Client: What is the target?

Consultant: An anti-sigma factor antagonist from Bacteroidota, or possibly one domain of it.

Client: The target sequence is: MILIETNNEKAIIIEIRGRLDTTNFSQLEQKIMGHIEAGKIDILIDCSAMDYVSSSGLRIFLIALKKITALNGQFVLCGLMDNIREIFEISGFTSIFKIYDDQQTALHTF

The starting binder, a nanobody, is: QVQLVESGGGLVQVGGSLRLSCVVSGSISRILLVGWYRQAPGKRREMVADIITDNLIDYAGSVKGRFTISRDNAKKTSYLQMNNVKPEDTGVYYCRLISSSDYWGQGTQVTVSS

The predicted pose of the binder on its target:
């Protein structure tokens, strides 16, 4: 898994490349929590290159959403591949998360 | 008020089996994720297993193939079946539920003896 971070004037953008699974979810968790502790509570996760997500990876998204929402920030996803979007639908996550087709569309909502 | 109650812990011999249960008391919104964690003496609490659906389950590498997590939504109960236990499985086991809030149980002790 590769994490690519961009600091945009509207949000912190974190792109996930590869697999988000049990072996690496801690890296993403640490990055997100570090931003929250620094007061950066507007975060966009670009999932356009994420081809697999485990339940541990999805747990990180749930925790981040709840923590950021409690701080009146925004936690947004974009670019879910079709198989990943189906996982979100089955899990009941599509009604919980703000999910957009790409970064440009998502950044407009911040 | 929501409380999580773990049960089924205790003393078990190496190679044996044990089944832990976590029952929710009180009114809780939809449970999105159930997890089991453990903490060995002098170590950090670590994830053992989590489950979102029967098809979305994750295990720590140290327990994969030996432990099985399940949930019964009708009974609002989670289970951790521990098979072929090893001395390194000794610790306090906590259940975790993520719904509208993030809930933790008080823990149940598992001790593996030779």
């Amino acid at each position: 898994m590769i994490l690519i971070e961009t600091n945009n004037e509207k949000a912190i953008i974190i792109e996930i490349r590869g697999r988000l699974d049990t072996t690496n979810f801690s890296q993403l968790e640490q990055k997100i929590m570090g931003h929250i502790e620094a007061g950066k509570i507007d975060i966009l996760i670009d999932c356009s290159a994420m081809d697999y997500v485990s339940s541990s990876g999805l747990r990180i998204f749930l925790i981040a959403l709840k923590k950021i929402t409690a701080l009146n920030g925004q936690f947004v996803l974009c670019g879910l591949m079709d198989n990943i979007r189906e996982i979100f639908e089955i899990s009941g996550f599509t009604s919980i998360f703000k999910i957009y087709d790409d970064q440009q569309t998502a950044l407009h909502t911040f | 008020q929501v409380q999580l109650v773990e049960s089924g812990g205790g003393l078990v011999q190496v190679g044996g089996s044990l089944r832990l249960s976590c029952v929710v008391s009180g009114s809780i919104s939809r449970i999105l994720l159930v997890g089991w964690y453990r903490q060995a003496p002098g170590k950090r609490r670590e994830m053992v297993a989590d489950i979102i659906t029967d098809n979305l389950i994750d295990y720590a590498g140290s327990v994969k193939g030996r432990f099985t997590i399940s949930r019964d939504n009708a009974k609002k109960t989670s289970y951790l079946q521990m098979n072929n236990v090893k001395p390194e499985d000794t610790g306090v086991y906590y259940c975790r539920l993520i719904s509208s809030s993030d809930y933790w149980g008080q823990g149940t002790q598992v001790t593996v003896s030779s």

Where is the site?

Consultant: It spans helical residues from S55 to K66 and from I87 to I96, plus loop residues including T22, Y52, V53 and S54. Numbering is sequential along each chain, not an antibody scheme. All structures and binding outcomes here are predicted from modeled complexes, not measured.

Client: What do the binder mutations L56I, I98L and S99G do?

Consultant: Predicted affinity falls sharply. In the starting binder, L56 rests on target I87, I98 lies against R59, I63 and K66, and S99 makes a backbone hydrogen bond to K66. The variant cannot be placed reliably, so the cause is unclear.

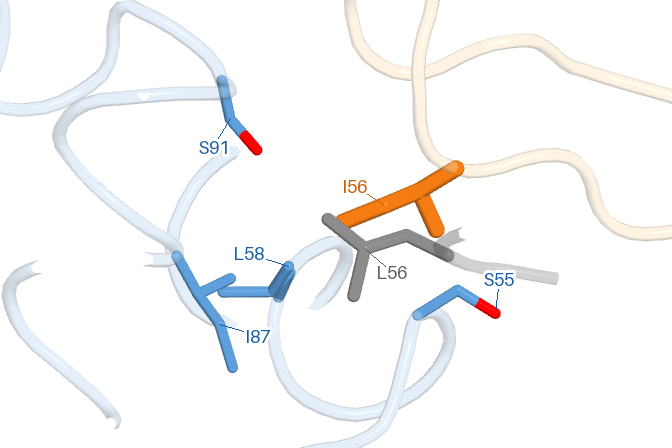
L56I near target I87 and S91, with the old side chain gray, the new one orange and target residues blue. Only one of the repeated predictions is pictured each time, with dashes for its possible hydrogen bonds; only those that persist from model to model count as bonds in the text.

Client: And L33M, I52L and S99G?

Consultant: They are predicted to be very damaging. Binder L33 originally touches target R59, and I52 fits against S55, L58 and S91. Both replacements stay hydrophobic but change shape, which may matter, though no dependable model shows it.

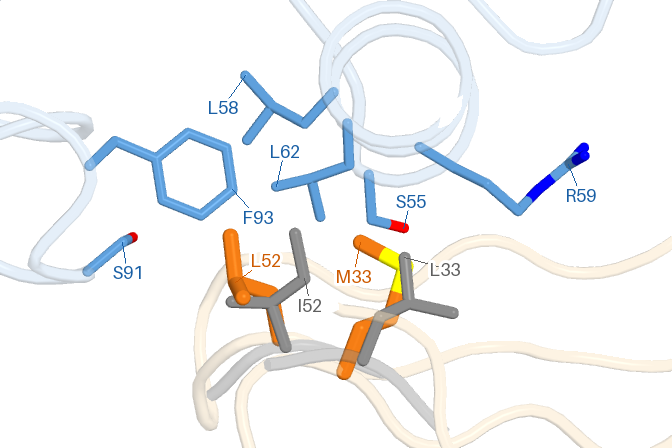
I52L and L33M among target S55, L58, R59 and L62.

Client: What about R30Q, L56Y and D58A?

Consultant: These are expected to reduce affinity greatly. Binder R30 only grazes the target, but D58 hydrogen-bonds to target T22, S54 and S56. Alanine cannot make those side-chain bonds, a plausible cost, although the other mutations may contribute.

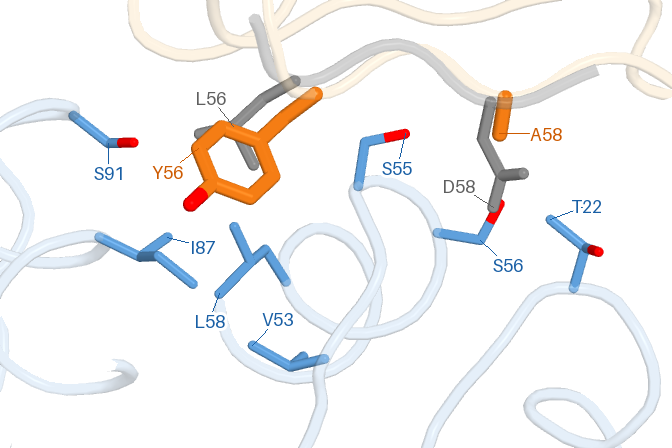
D58A and L56Y near target T22, S55, S56 and I87.

Client: L32F, D50Y and R96S?

Consultant: The complex is predicted to be strongly destabilized. Binder D50 forms a salt bridge with target R59 and hydrogen-bonds to S55 and S56. Tyrosine gives up the charge and adds bulk. Removing binder R96's positive charge from beside R59 might help, but the variant has no trustworthy placement.

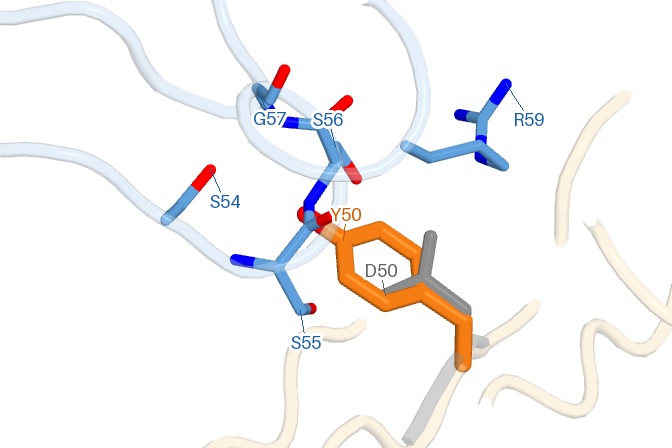
D50Y overlaid on the earlier pose, near target S55, S56 and R59.

Client: How about L56Q with R96L?

Consultant: Predicted affinity falls. Glutamine puts a polar group where leucine met target I87, and R96L removes the like charge near R59. The binding mode is too uncertain to separate their effects.

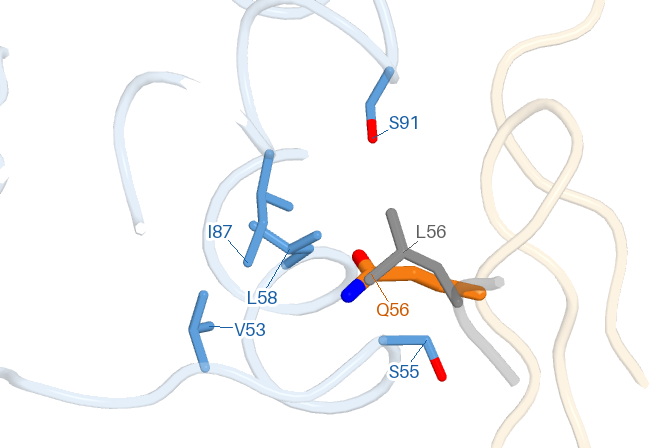
L56Q near target V53, L58 and I87.

Client: D58E and S99T?

Consultant: The pair is predicted to be highly damaging. Glutamate keeps the charge but reaches farther, perhaps overshooting target T22, S54 and S56. Threonine adds a branch beside the backbone bond to K66. Neither explanation has a reliable structure behind it.

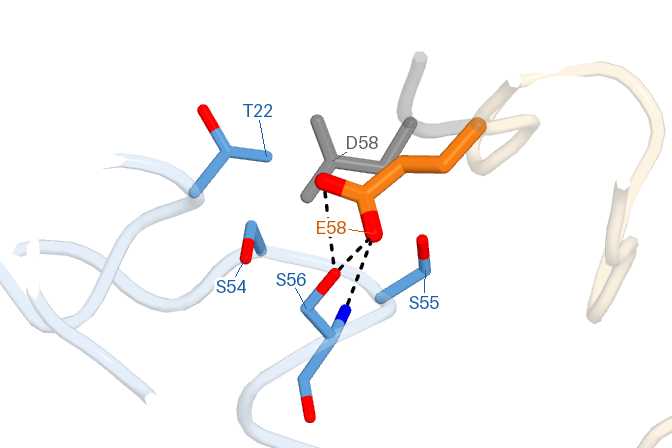
D58E beside target T22, S54, S55 and S56.

Client: L32Y and S101N?

Consultant: They are expected to enhance affinity, making this the best design so far. Binder Y32 keeps leucine's contacts with target L62 and I96 and adds G92 and F93, so the ring probably covers this hydrophobic patch more fully. N101 brushes K66, where serine had no steady contact, and binder I98 gains L62. Both mutations carry forward, with credit undivided.

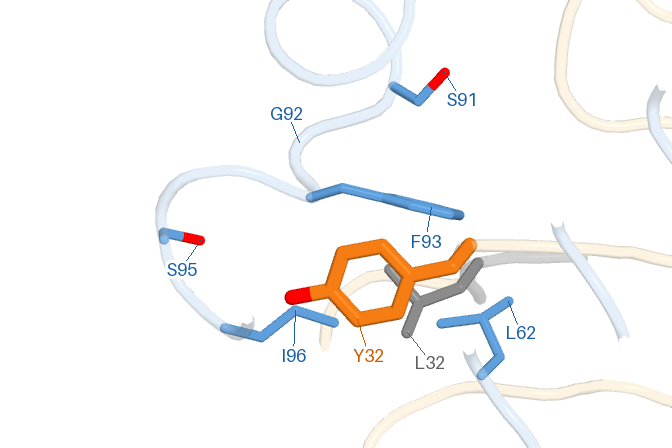
L32Y among target L62, G92, F93 and I96.

Client: On that design, what do I52L, L56K and I98N do?

Consultant: Predicted affinity drops steeply. The mutations alter the binder's hydrophobic contacts with target L58, I87 and L62, respectively. With no credible docked structure, the contacts cannot identify a culprit.

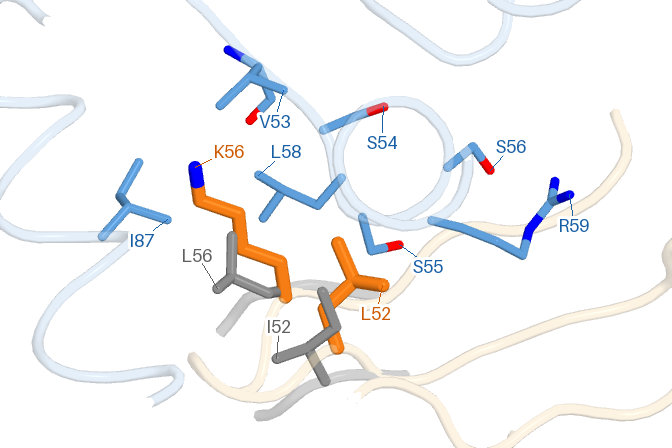
I52L and L56K overlaid on the earlier pose, near target V53, S55, L58 and I87.

Client: And L33I, L56K and I98N?

Consultant: These are predicted to stabilize the complex greatly, and all carry forward in the best design so far. Binder K56 still touches target I87, but also meets S54 and hydrogen-bonds to Y52 and the V53 backbone. Lysine's hydrocarbon stem and charged tip seem suited to this boundary between nonpolar and polar surface.

Binder N98 trades contacts with L62 and K66 for a hydrogen bond to R59, while I33 touches R59 and L62 as leucine did. Binder T53 gains I90 and S91, though D50 and D58 lose their bonds to S56 and S54, respectively. The previous variant also had K56 and N98, so their value apparently depends on having I33, keeping I52, or both.

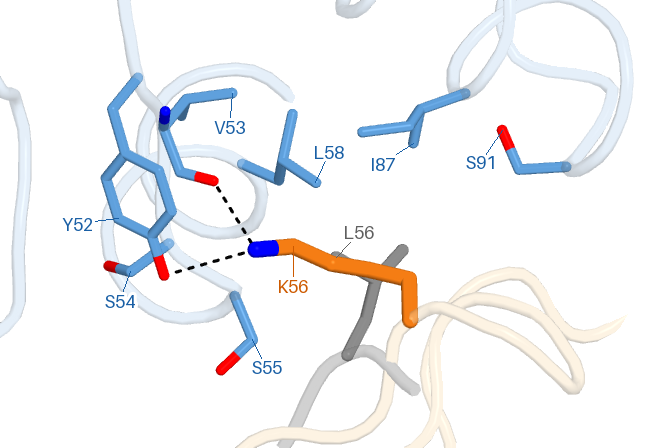
L56K beside target Y52, V53, S54 and I87.

Client: What happens with I52L and N55I?

Consultant: Predicted affinity falls. Binder L52 shifts from target S55 and L58 toward S91 and F93. The new I55 reaches I90, but binder T53 loses that contact and D50 loses its hydrogen bond to S55. The added contacts apparently fail to compensate.

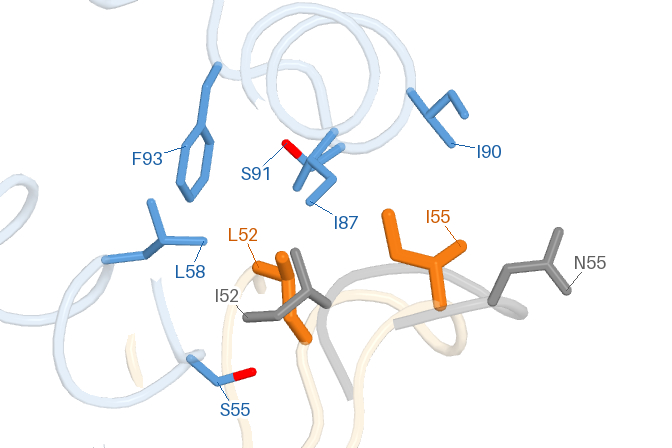
I52L and N55I near target L58, I90, S91 and F93.

Client: And I52L and N55I together with S99G?

Consultant: This too is expected to reduce affinity relative to the best design so far. Binder L52 makes the same shift, while I55 and G99 find no steady partner. Binder R30 loses its bonds to the target backbone at I90 and S91, and Y32 leaves L62. The repeated shift suggests that isoleucine's early branch fits position 52 better.

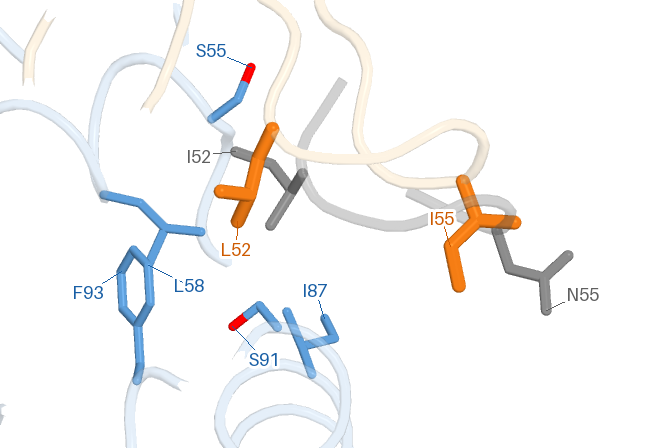
I52L and N55I near target S55, L58, S91 and F93.

Client: K56I and N98L?

Consultant: A large fall in affinity is predicted. Neither hydrophobic side chain can reproduce the hydrogen bonds to target Y52, V53 and R59. That is a likely reason, though the variant's placement is unresolved.

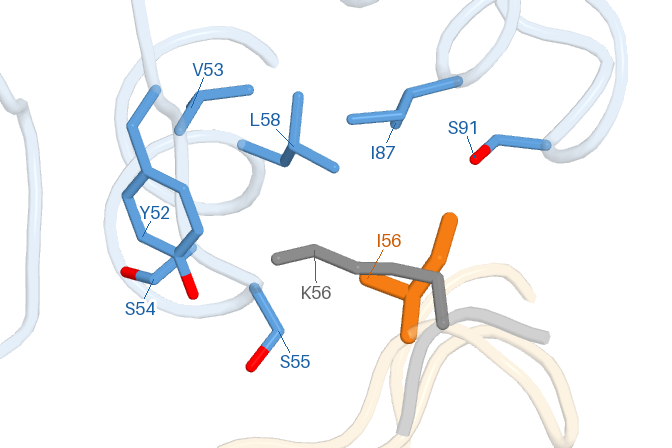
K56I near target Y52, V53, S54 and I87.

Client: D50E and K56R?

Consultant: They are predicted to destabilize the complex severely. Both keep their charge but lengthen the side chain. Binder D50's fit against target S55 and R59, or K56's against Y52 and V53, may depend on exact reach. No firm model confirms this.

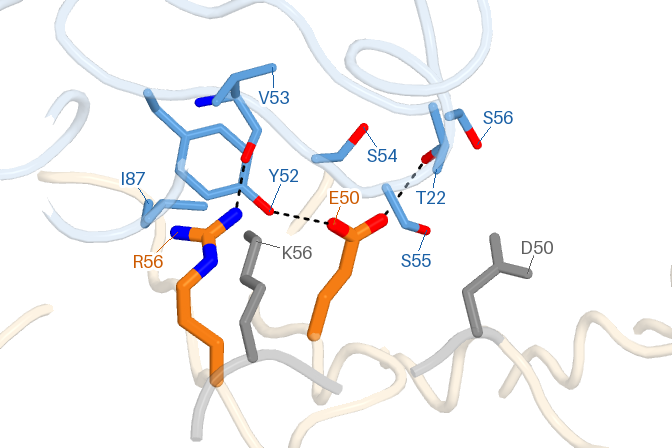
K56R and D50E near target Y52, V53, S55 and S56.

Client: N55I, S99G and S100L?

Consultant: Predicted affinity falls a long way. Binder I55 gains target I90, G99 makes a backbone bond to K66, and L100 skims K66 as serine did. Meanwhile binder R30 loses its bond to I90, Y32 loses G92 and K56 loses I87. Those losses may matter, but they do not clearly explain so large a drop.

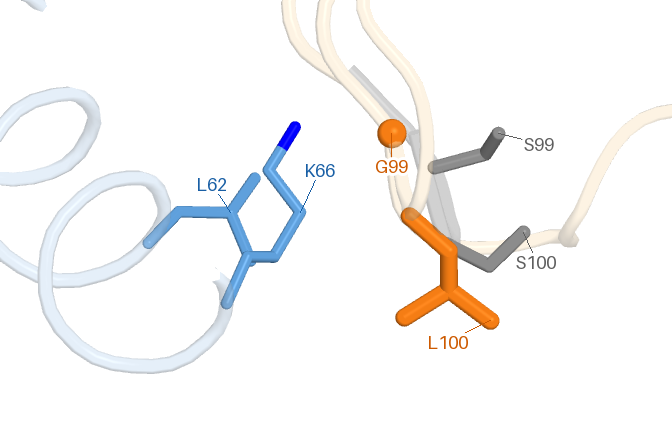
S99G and S100L near target L62 and K66.

Client: I52P and S100D?

Consultant: These are expected to reduce affinity substantially. Proline constrains the backbone and may spoil the fit against target S55 and L58. Aspartate could in principle attract K66, but no convincing complex emerges to show that.

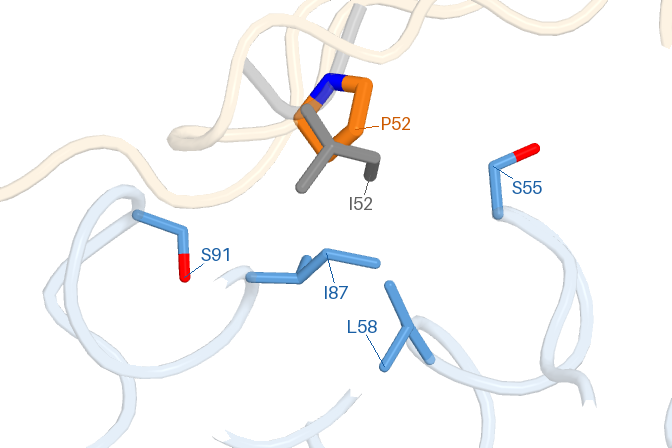
I52P overlaid on the earlier pose, near target S55, L58 and S91.

Client: R30H and D58Q?

Consultant: The pair is predicted to be damaging. Binder H30 only grazes target S91, losing arginine's bonds to the I90 and S91 backbone. Q58 keeps bonding to S55 and reaches Y52 and S54, while binder K56 loses Y52, V53 and S54. Glutamine may be competing for lysine's partners.

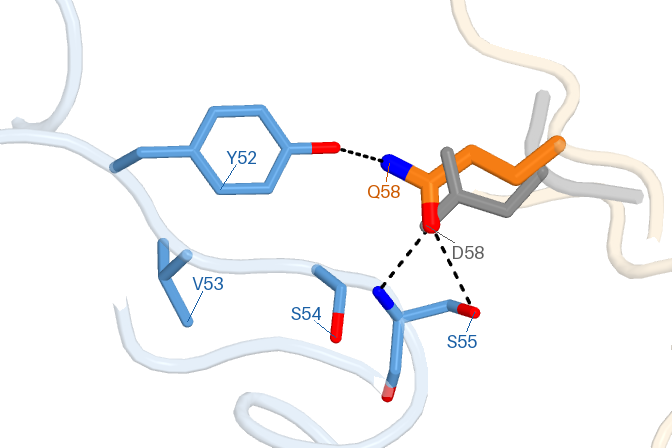
D58Q beside target Y52, V53, S54 and S55.

Client: Y32L, I33G and N101D?

Consultant: Predicted affinity plunges. The binder gives up the ring against target G92 and F93 and the side chain against R59 and L62. It also alters N101, which hydrogen-bonds to K66 in the best design so far. Lost packing is a reasonable guess, but the new contacts are unknown.

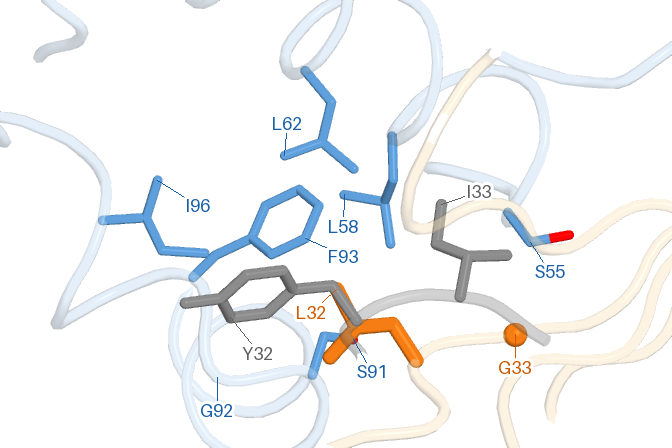
Y32L and I33G near target L62, G92, F93 and I96.

Client: Y32M and D50Q?

Consultant: Strong destabilization is predicted. Methionine lacks the flat ring that covers target L62, G92, F93 and I96, and neutral glutamine cannot form a salt bridge with R59. Either could matter, as the variant cannot be positioned with confidence.

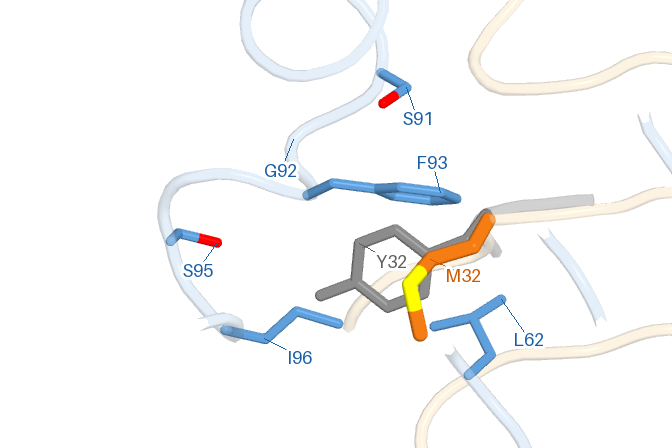
Y32M overlaid on the earlier pose, near target L62, F93 and I96.

Client: K56G and R96K?

Consultant: They are predicted to be very damaging. Glycine removes the side chain linking the binder to target Y52, V53, S54 and I87, while K96 keeps a positive charge in the position near R59. The first looks costlier, but that is inference without a settled structure.

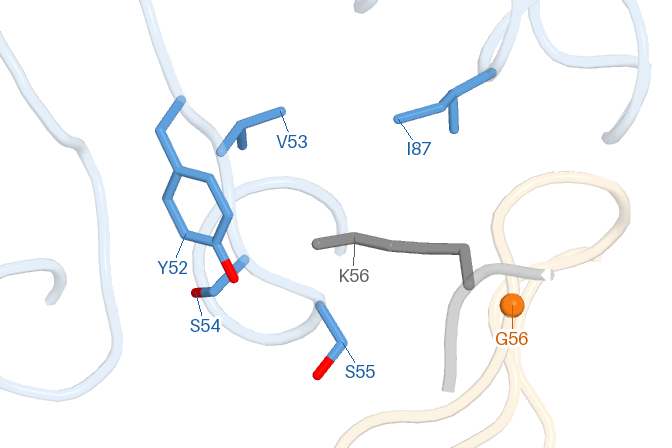
K56G overlaid on the earlier pose, near target Y52, V53, S54 and I87.

Client: Which design is best overall?

Consultant: The one carrying L32Y, L33I, L56K, I98N and S101N. Its predicted affinity is far above the start's, and its modeled interface is moderately confident.

Its sequence is: QVQLVESGGGLVQVGGSLRLSCVVSGSISRIYIVGWYRQAPGKRREMVADIITDNKIDYAGSVKGRFTISRDNAKKTSYLQMNNVKPEDTGVYYCRLNSSNDYWGQGTQVTVSS

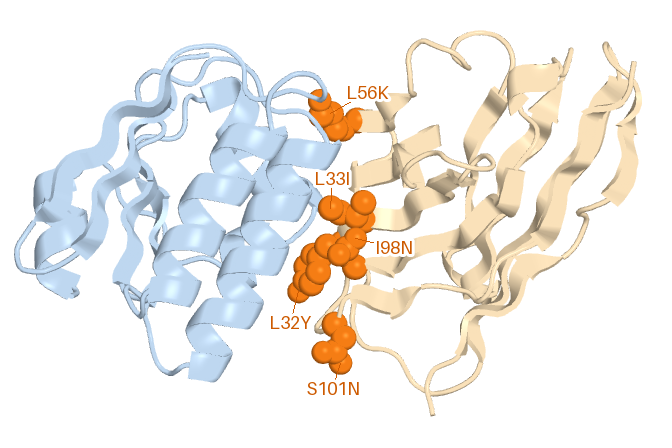
The final complex, with the target pale blue, the binder pale orange and side chains that differ from the start as orange spheres.

Client: What does this target want from a binder?

Consultant: The predictions favor an aromatic ring at binder position 32, over target L62, G92, F93 and I96, with isoleucines at 33 and 52 against L62 and L58. Around target R59, they favor binder D50's negative charge and hydrogen bonds from Y37 and N98. Binder K56 bridges target I87 and the Y52 loop, D58 bonds to S55, R30 reaches the I90 and S91 backbone, and N101 meets K66.

They disfavor variants that lengthen or neutralize the binder's aspartates at 50 and 58, replace I52, Y32 or K56, or put isoleucine at 55. Because the mutations came in groups, these preferences are firmer for the combination than for any single residue.